# Substitutions in a minibinder against a DUF4426 protein

The target is a DUF4426 domain-containing protein from Pseudomonadota.

Target sequence: MKILFSSLLAISMLIGSSVQAQVPLLPDGETMLLTVFLKHDQTMNNSQRGELLEKTGFNDTFPPEGVEIVDHYVMMGIGQVIVLRMPPDHLRRVNVAIELGAWGAYQTEFYITYDLAEARRAAAAQ

Starting minibinder: SEEERRKRRERLFREAKEVFRYILERRPEIFEDPERLKYLGKNFANEAYLQALAYGEVDEFFQEDAREEYRKAIIEVYKEWKERSQ

This is the structural model for those sequences.
Amino acid sequence: MKILFSSLLAISMLIGSSVQAQVPLLPDGETMLLTVFLKHDQTMNNSQRGELLEKTGFNDTFPPEGVEIVDHYVMMGIGQVIVLRMPPDHLRRVNVAIELGAWGAYQTEFYITYDLAEARRAAAAQ
Amino acid sequence: SEEERRKRRERLFREAKEVFRYILERRPEIFEDPERLKYLGKNFANEAYLQALAYGEVDEFFQEDAREEYRKAIIEVYKEWKERSQ
Repeated sequence: MKILFSSLLAISMLIGSSVQAQVPLLPDGETMLLTVFLKHDQTMNNSQRGELLEKTGFNDTFPPEGVEIVDHYVMMGIGQVIVLRMPPDHLRRVNVAIELGAWGAYQTEFYITYDLAEARRAAAAQ
Repeated sequence: SEEERRKRRERLFREAKEVFRYILERRPEIFEDPERLKYLGKNFANEAYLQALAYGEVDEFFQEDAREEYRKAIIEVYKEWKERSQ
């Protein structure tokens, strides 16, 4: 039973009977997609966030080497969303870069990401 | 194998504590909020889980147990750091 609860998010993304269940974690055999939410810390205004990021150098050091930014968006009123591509063992360097550079200014969440657009195109072509 | 999975989990756990000590030396102020300590433990457990997924080892990793184990370890590292920095 140990997988059912603590792994439900990731397992349900991999095992379901949907198109999502058909998309591999490593579509090229090497890299995965990860979505990072950088949500505004409610105790800090925009000026304070900017000062902290300048002090830590986050904008100059992110993404870490070996990690590609695939997409980067601002969500008005919430914060930023960054989609990253990297080998799975680079996840730690992403964590460290965000913890050193962005924590304090942002709260962060990480999610395994699957590219469903490719699966939808394949299904539409049938 | 089960032995390789166990060794990987032990390595990731040990390295997470080392990484946290590294972070503490540079940004100790952000951890004055105890909720950030708990969240950091969850992040390291989630990282370990995601790496296990990439290696096809998810059947062994019980994320609930790992989150608690990492949370306790992070709190212990922080307490040790505070005692040394008094």

Every structure and binding outcome described here comes from computation, not from measurement.

## 1. A54→V

What does a branched side chain do at this site in the binder's fourth helix?

Prediction: Binding is about the same, so the starting design remains the current lead. Valine rests against target P88, as alanine does. The pose shifts and binder F31 loses contact with target W103, so the extra bulk seems tolerated without adding anything.

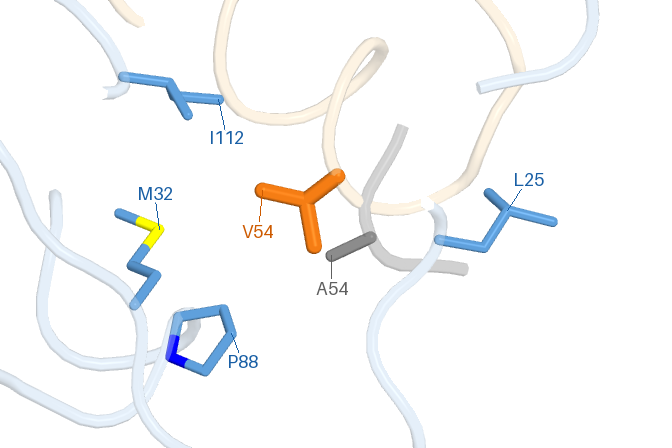
A54→V near target L25, M32, P88 and I112, with the old side chain gray, the new one orange and target residues blue. Only one of the repeated predictions is pictured each time, with dashes for its possible hydrogen bonds; some don't hold up in repeat predictions, and the text doesn't count them.

## 2. R26→K/F61→Y

How do conservative substitutions in the first helix and a loop fare?

Prediction: The modelled interaction is essentially unchanged, and neither is kept. Lysine, also long and positive, takes over arginine's contact with target L100. Neither ring at binder position 61 steadily touches the target.

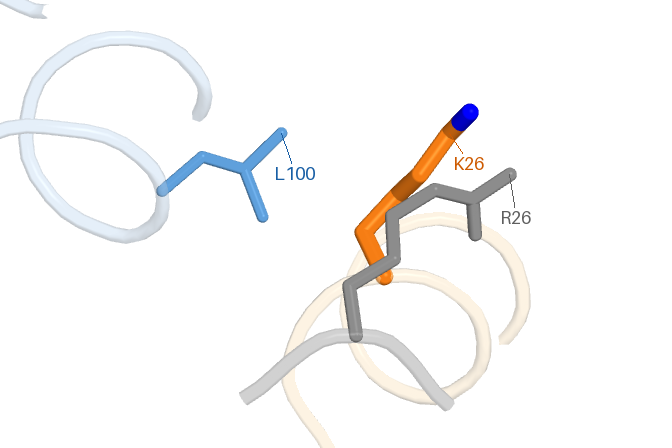
R26→K beside target L100.

## 3. R36→D/Q63→D

What follows from placing aspartates in the third helix and a loop?

Prediction: The mutant binds more weakly in the model and is dropped. Binder R36 forms a salt bridge with target D41, while Q63 has no lasting target contact. Aspartate at 36 could repel D41, but the mutant cannot be placed reliably, and neither substitution is tested alone.

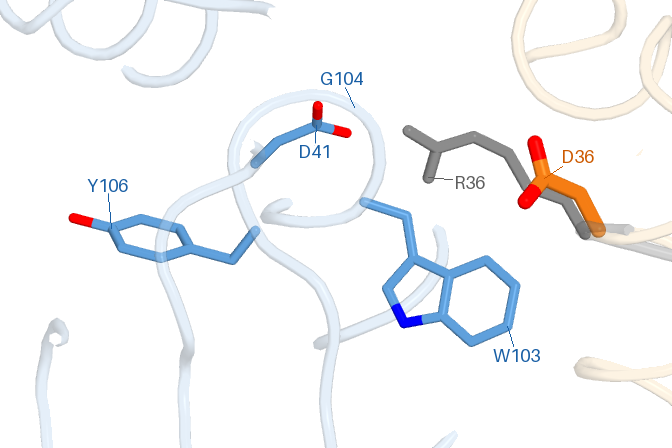
R36→D, laid onto the earlier design's pose, with target D41, W103, G104 and Y106.

## 4. Y49→F

Does this hydroxyl in the fourth helix matter?

Prediction: Binding stays level, and the current lead stands. Neither tyrosine nor phenylalanine holds a contact with the target, which may explain the indifference, although some neighboring contacts rearrange.

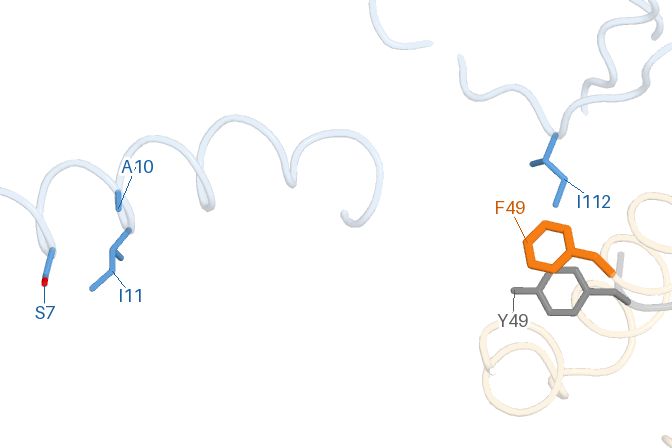
Y49→F with target S7, A10, I11 and I112.

## 5. E15→M/R27→I

What happens when charged residues in and just after the first helix turn hydrophobic?

Prediction: The modelled interaction gets much weaker, and the pair is discarded. In the current lead, binder E15 forms a salt bridge with target R92, and binder R27 hydrogen bonds to the backbone of target L100 and W103. The new side chains cannot supply those bonds, and no dependable pose emerges. Either substitution could be responsible.

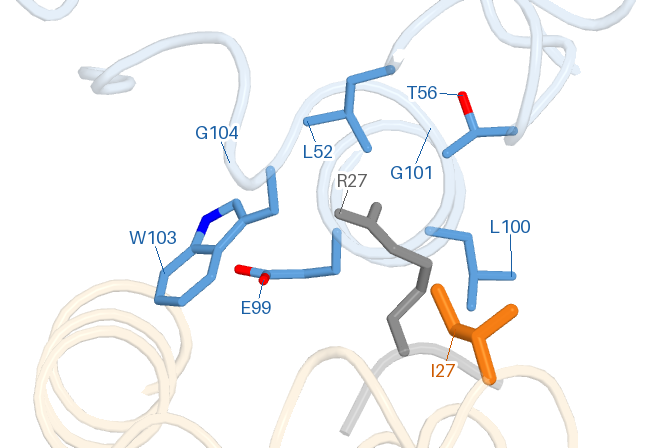
R27→I with target L52, T56, E99, L100, G101, W103 and G104.

## 6. V19→A/Q51→L

How about a smaller residue in the first helix and a nonpolar one in the fourth?

Prediction: This mutant is predicted to bind more tightly and becomes the current lead. Binder Q51 only grazes target P88 and D89, whereas leucine settles against the nonpolar ring of P88. Alanine at 19 gives up most of valine's contact with target R92.

Binder I23 also reaches target V96, N46 hydrogen bonds to the backbone of target F110, and E15 exchanges its salt bridge with R92 for a backbone hydrogen bond. Better hydrophobic packing is a plausible cause, but the credit belongs to the pair.

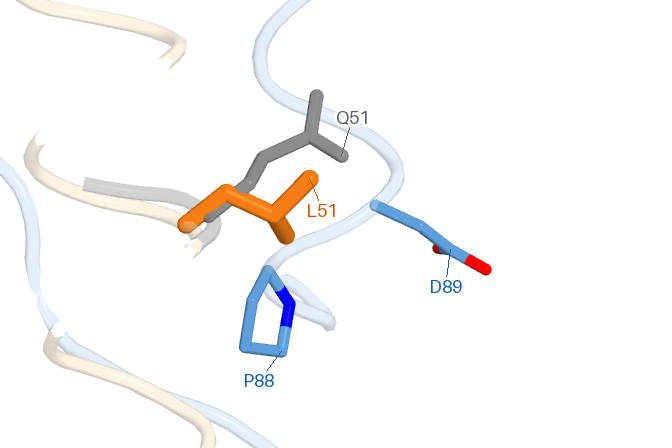
Q51→L beside target P88 and D89.

## 7. R36→I

What if this arginine in the third helix becomes a branched hydrocarbon?

Prediction: The modelled interaction gets much stronger, and the mutant takes over as the current lead. Arginine's salt bridge to target D41 and hydrogen bond to the backbone of target G104 disappear, and isoleucine lies against target W103 instead. Covering that aromatic ring is probably worth more than polar bonds that must compete with water.

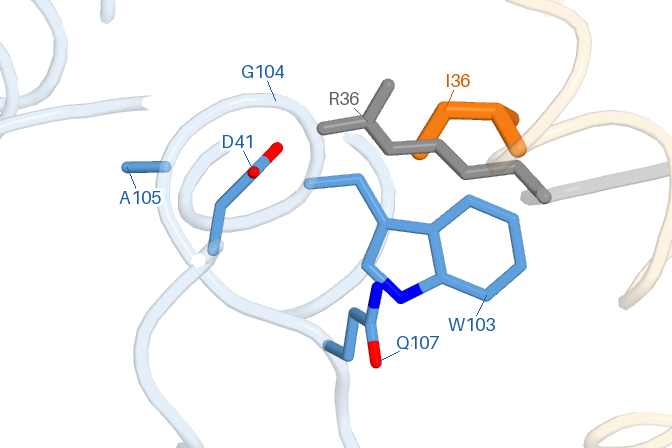
R36→I with target D41, W103, G104, A105 and Q107.

## 8. F44→Y/E47→Q

What comes of adding a hydroxyl and removing a charge in the fourth helix?

Prediction: Far weaker binding is expected, so neither substitution is kept. In the current lead, binder F44 lightly touches target R92, N95 and E99, while E47 forms a salt bridge with R92 and a hydrogen bond with N95. Glutamine cannot keep the charge pairing, but the mutant's pose is too uncertain to show which change matters.

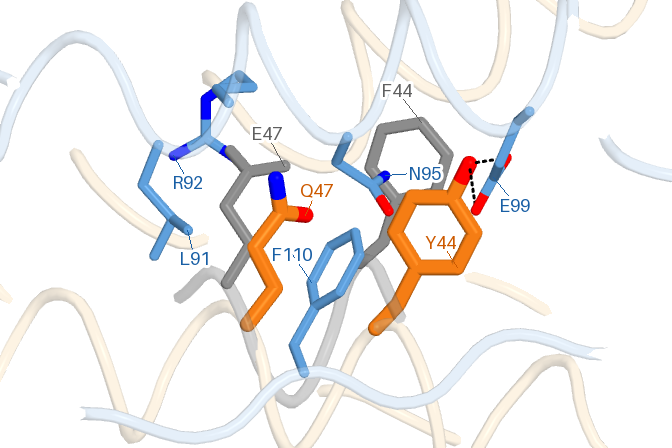
F44→Y/E47→Q with target L91, R92, N95, E99 and F110.

## 9. F44→Y

How does the tyrosine behave alone?

Prediction: It too is predicted to bind much more weakly and is set aside. Tyrosine gains a hydrogen bond to target E99, but binder N46 loses its bond to the backbone of target F110, and binder L51 leaves target P88. The new bond may come at the cost of the helix's fit. Since tyrosine alone causes a large loss, the previous mutant says little about E47→Q.

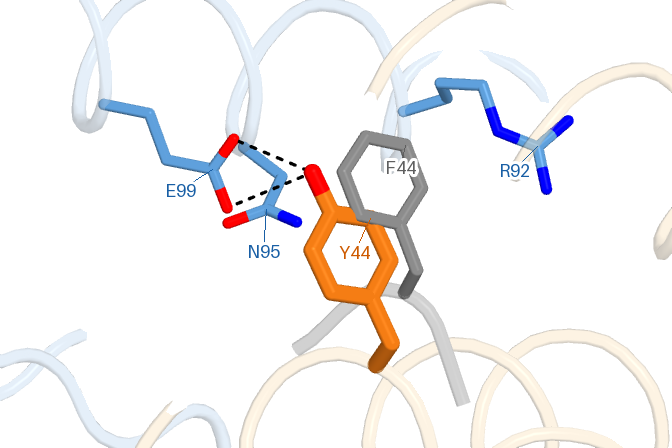
F44→Y beside target R92, N95 and E99.

## 10. F44→V

And a small, branched side chain at the same position?

Prediction: Modelled binding weakens sharply, leaving the current lead in place. No trustworthy pose is found. Phenylalanine's light contacts with target R92, N95 and E99 hardly explain such a loss; its ring may fill space or support the binder's fold in a way valine cannot.

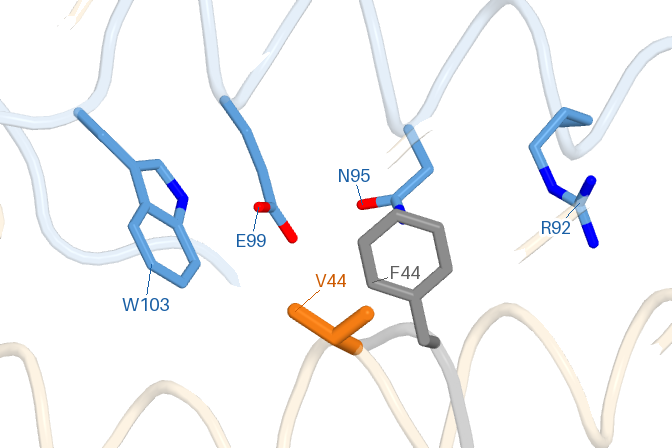
F44→V, laid onto the earlier design's pose, with target R92, N95, E99 and W103.

## 11. A54→G

What does removing this methyl group from the fourth helix do?

Prediction: The computed interaction gets far weaker, and alanine stays. Glycine retains little of alanine's contact with target P88, the pose shifts, and binder L51 also loses P88. Given that valine is tolerated earlier, this site probably needs some nonpolar side chain. Glycine may also loosen the helix.

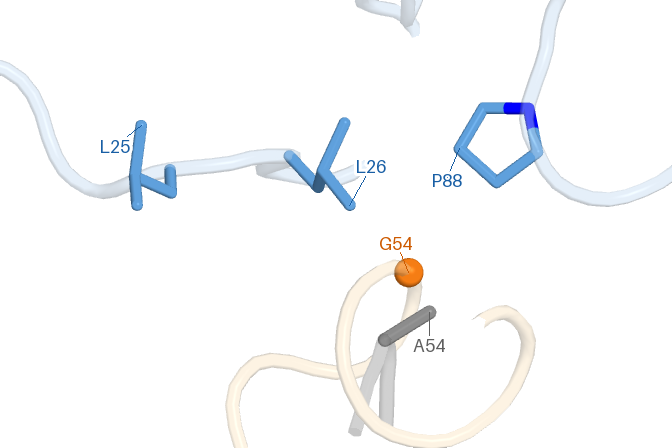
A54→G with target L25, L26 and P88.

## 12. F44→L/E64→R

How does leucine at 44 fare alongside a charge reversal in the fifth helix?

Prediction: The pair is expected to bind much more weakly and is not adopted. Leucine skims target N95 and E99 but no longer R92, and binder L51 loses target P88. Binder position 64 makes no steady target contact with either charge. The other mutants at 44 cast suspicion on leucine, though it is not isolated here.

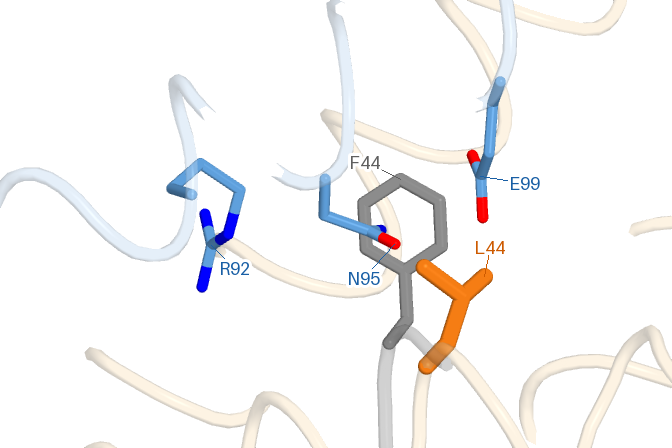
F44→L beside target R92, N95 and E99.

## 13. L50→I

Does it matter where this side chain in the fourth helix branches?

Prediction: The mutant is predicted to bind more tightly and is now the current lead. Isoleucine keeps leucine's contacts with target L91, F110 and I112 and adds M32 and Y111. Binder Y55 gains target P88, while L53 loses I112. Isoleucine's shape seems to fit better into this hydrophobic patch, formed mostly by target strands.

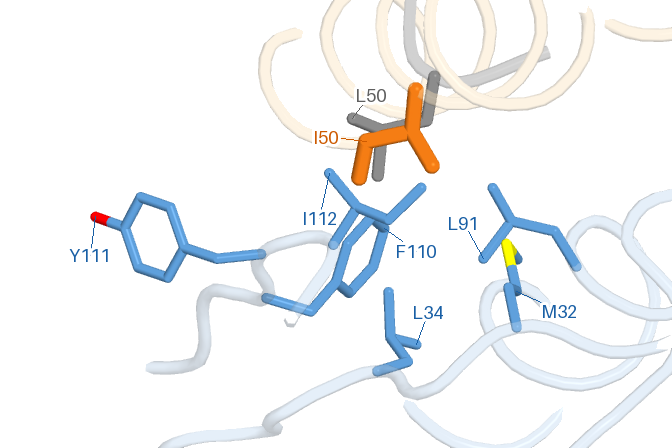
L50→I with target M32, L34, L91, F110, Y111 and I112.

## 14. Y39→H

What is the effect of a smaller ring in the third helix?

Prediction: Binding hardly changes, and tyrosine is retained. Both rings only brush target W103 and Q107, so little appears to depend on the choice.

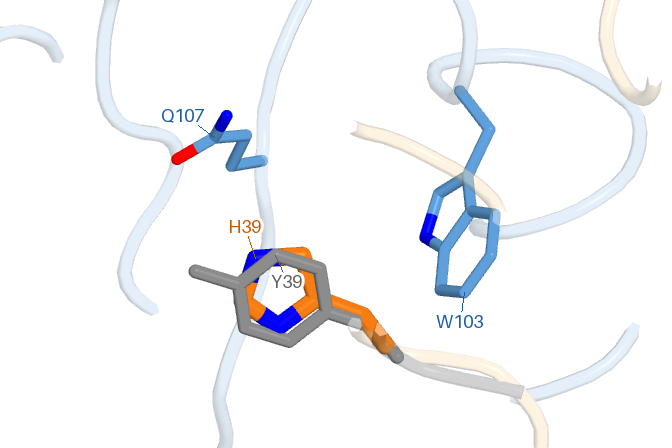
Y39→H beside target W103 and Q107.

## 15. A16→G

How does the first helix respond to a glycine?

Prediction: The modelled interaction is much weaker, so the current lead holds. Both residues make only slight contact with target R92. Elsewhere, binder N43 loses its hydrogen bond to target T108, while Y39 gains one to that residue's backbone. These contacts do not explain the size of the loss; glycine may destabilize the helix.

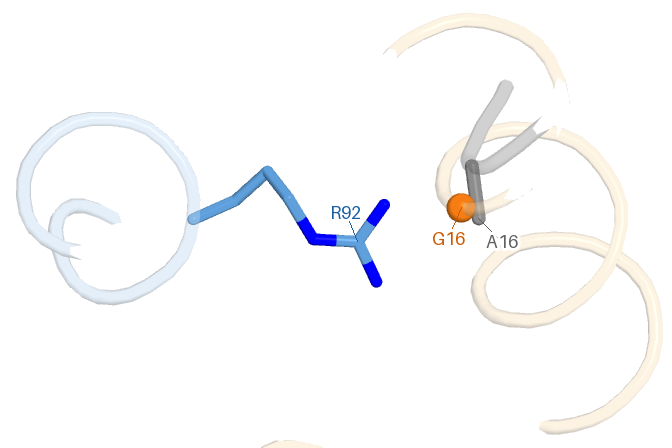
A16→G beside target R92.

## 16. F44→Y

What does tyrosine do now that the binder carries I50?

Prediction: Much weaker binding is again computed, and phenylalanine stays. F44 now leans on target R92, whereas tyrosine contacts and hydrogen bonds to target E99. Binder N43 switches its hydrogen bond from target T108 to N95. With valine and leucine also faring poorly, the site seems to prefer a plain aromatic ring.

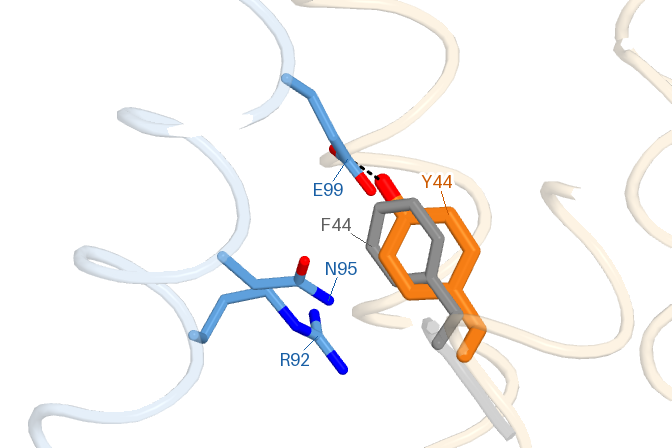
F44→Y with target R92, N95 and E99.

## 17. R26→N

What about a short, neutral side chain at this site in the first helix?

Prediction: Binding is comparable, and the substitution is not carried forward. Asparagine keeps only a trace of arginine's contact with target L100. As with the earlier lysine mutant, this suggests that arginine is dispensable here.

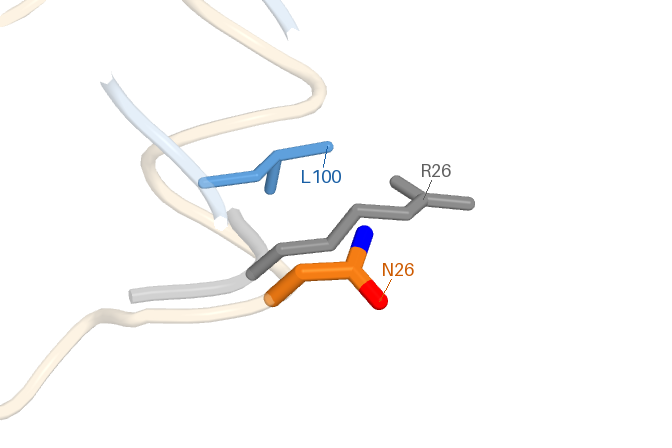
R26→N beside target L100.

## The resulting design and what the target wants

The best design is mutant 13, carrying V19→A/R36→I/L50→I/Q51→L. It is predicted to bind much more tightly than the starting design, with a confidently modelled interface.

Final sequence: SEEERRKRRERLFREAKEAFRYILERRPEIFEDPEILKYLGKNFANEAYILALAYGEVDEFFQEDAREEYRKAIIEVYKEWKERSQ

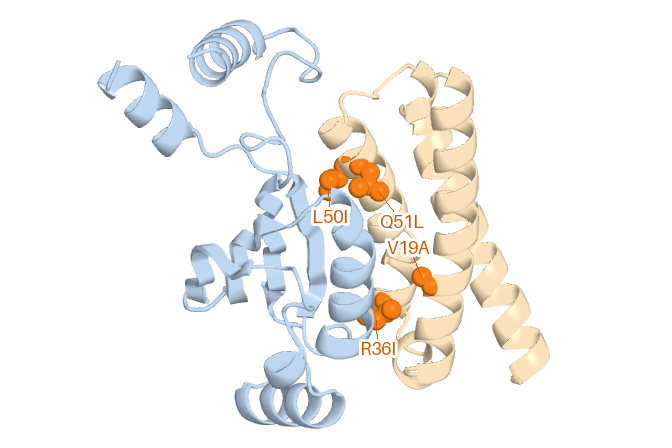
The final complex, with the target pale blue, the binder pale orange and side chains that differ from the start as orange spheres.

The predictions favor well-fitted nonpolar side chains. Binder I36, alongside I30 and F31, covers target W103. Binder I50 fits the patch around target M32, L91, F110 and I112. Binder L51, A54 and Y55 meet target P88, and Y22 and I23 cover target V96 and L100. At binder position 44, phenylalanine beside target R92 outperforms every replacement tried.

Polar contacts accompany this packing: binder R27 bonds to the backbone of target L100 and W103, E47 to R92 and N95, N43 to T108, and N46 to the backbone of F110. Keeping them looks prudent, although none is tested alone.

The predictions disfavor glycine at binder positions 16 and 54, tyrosine or smaller aliphatic residues at 44, and possibly aspartate at 36, near target D41. Binder positions 26, 39 and 49 tolerate the changes tried. An added hydrogen bond or salt bridge does not guarantee tighter predicted binding; on this target, the fit of the hydrophobic surfaces appears to count for more.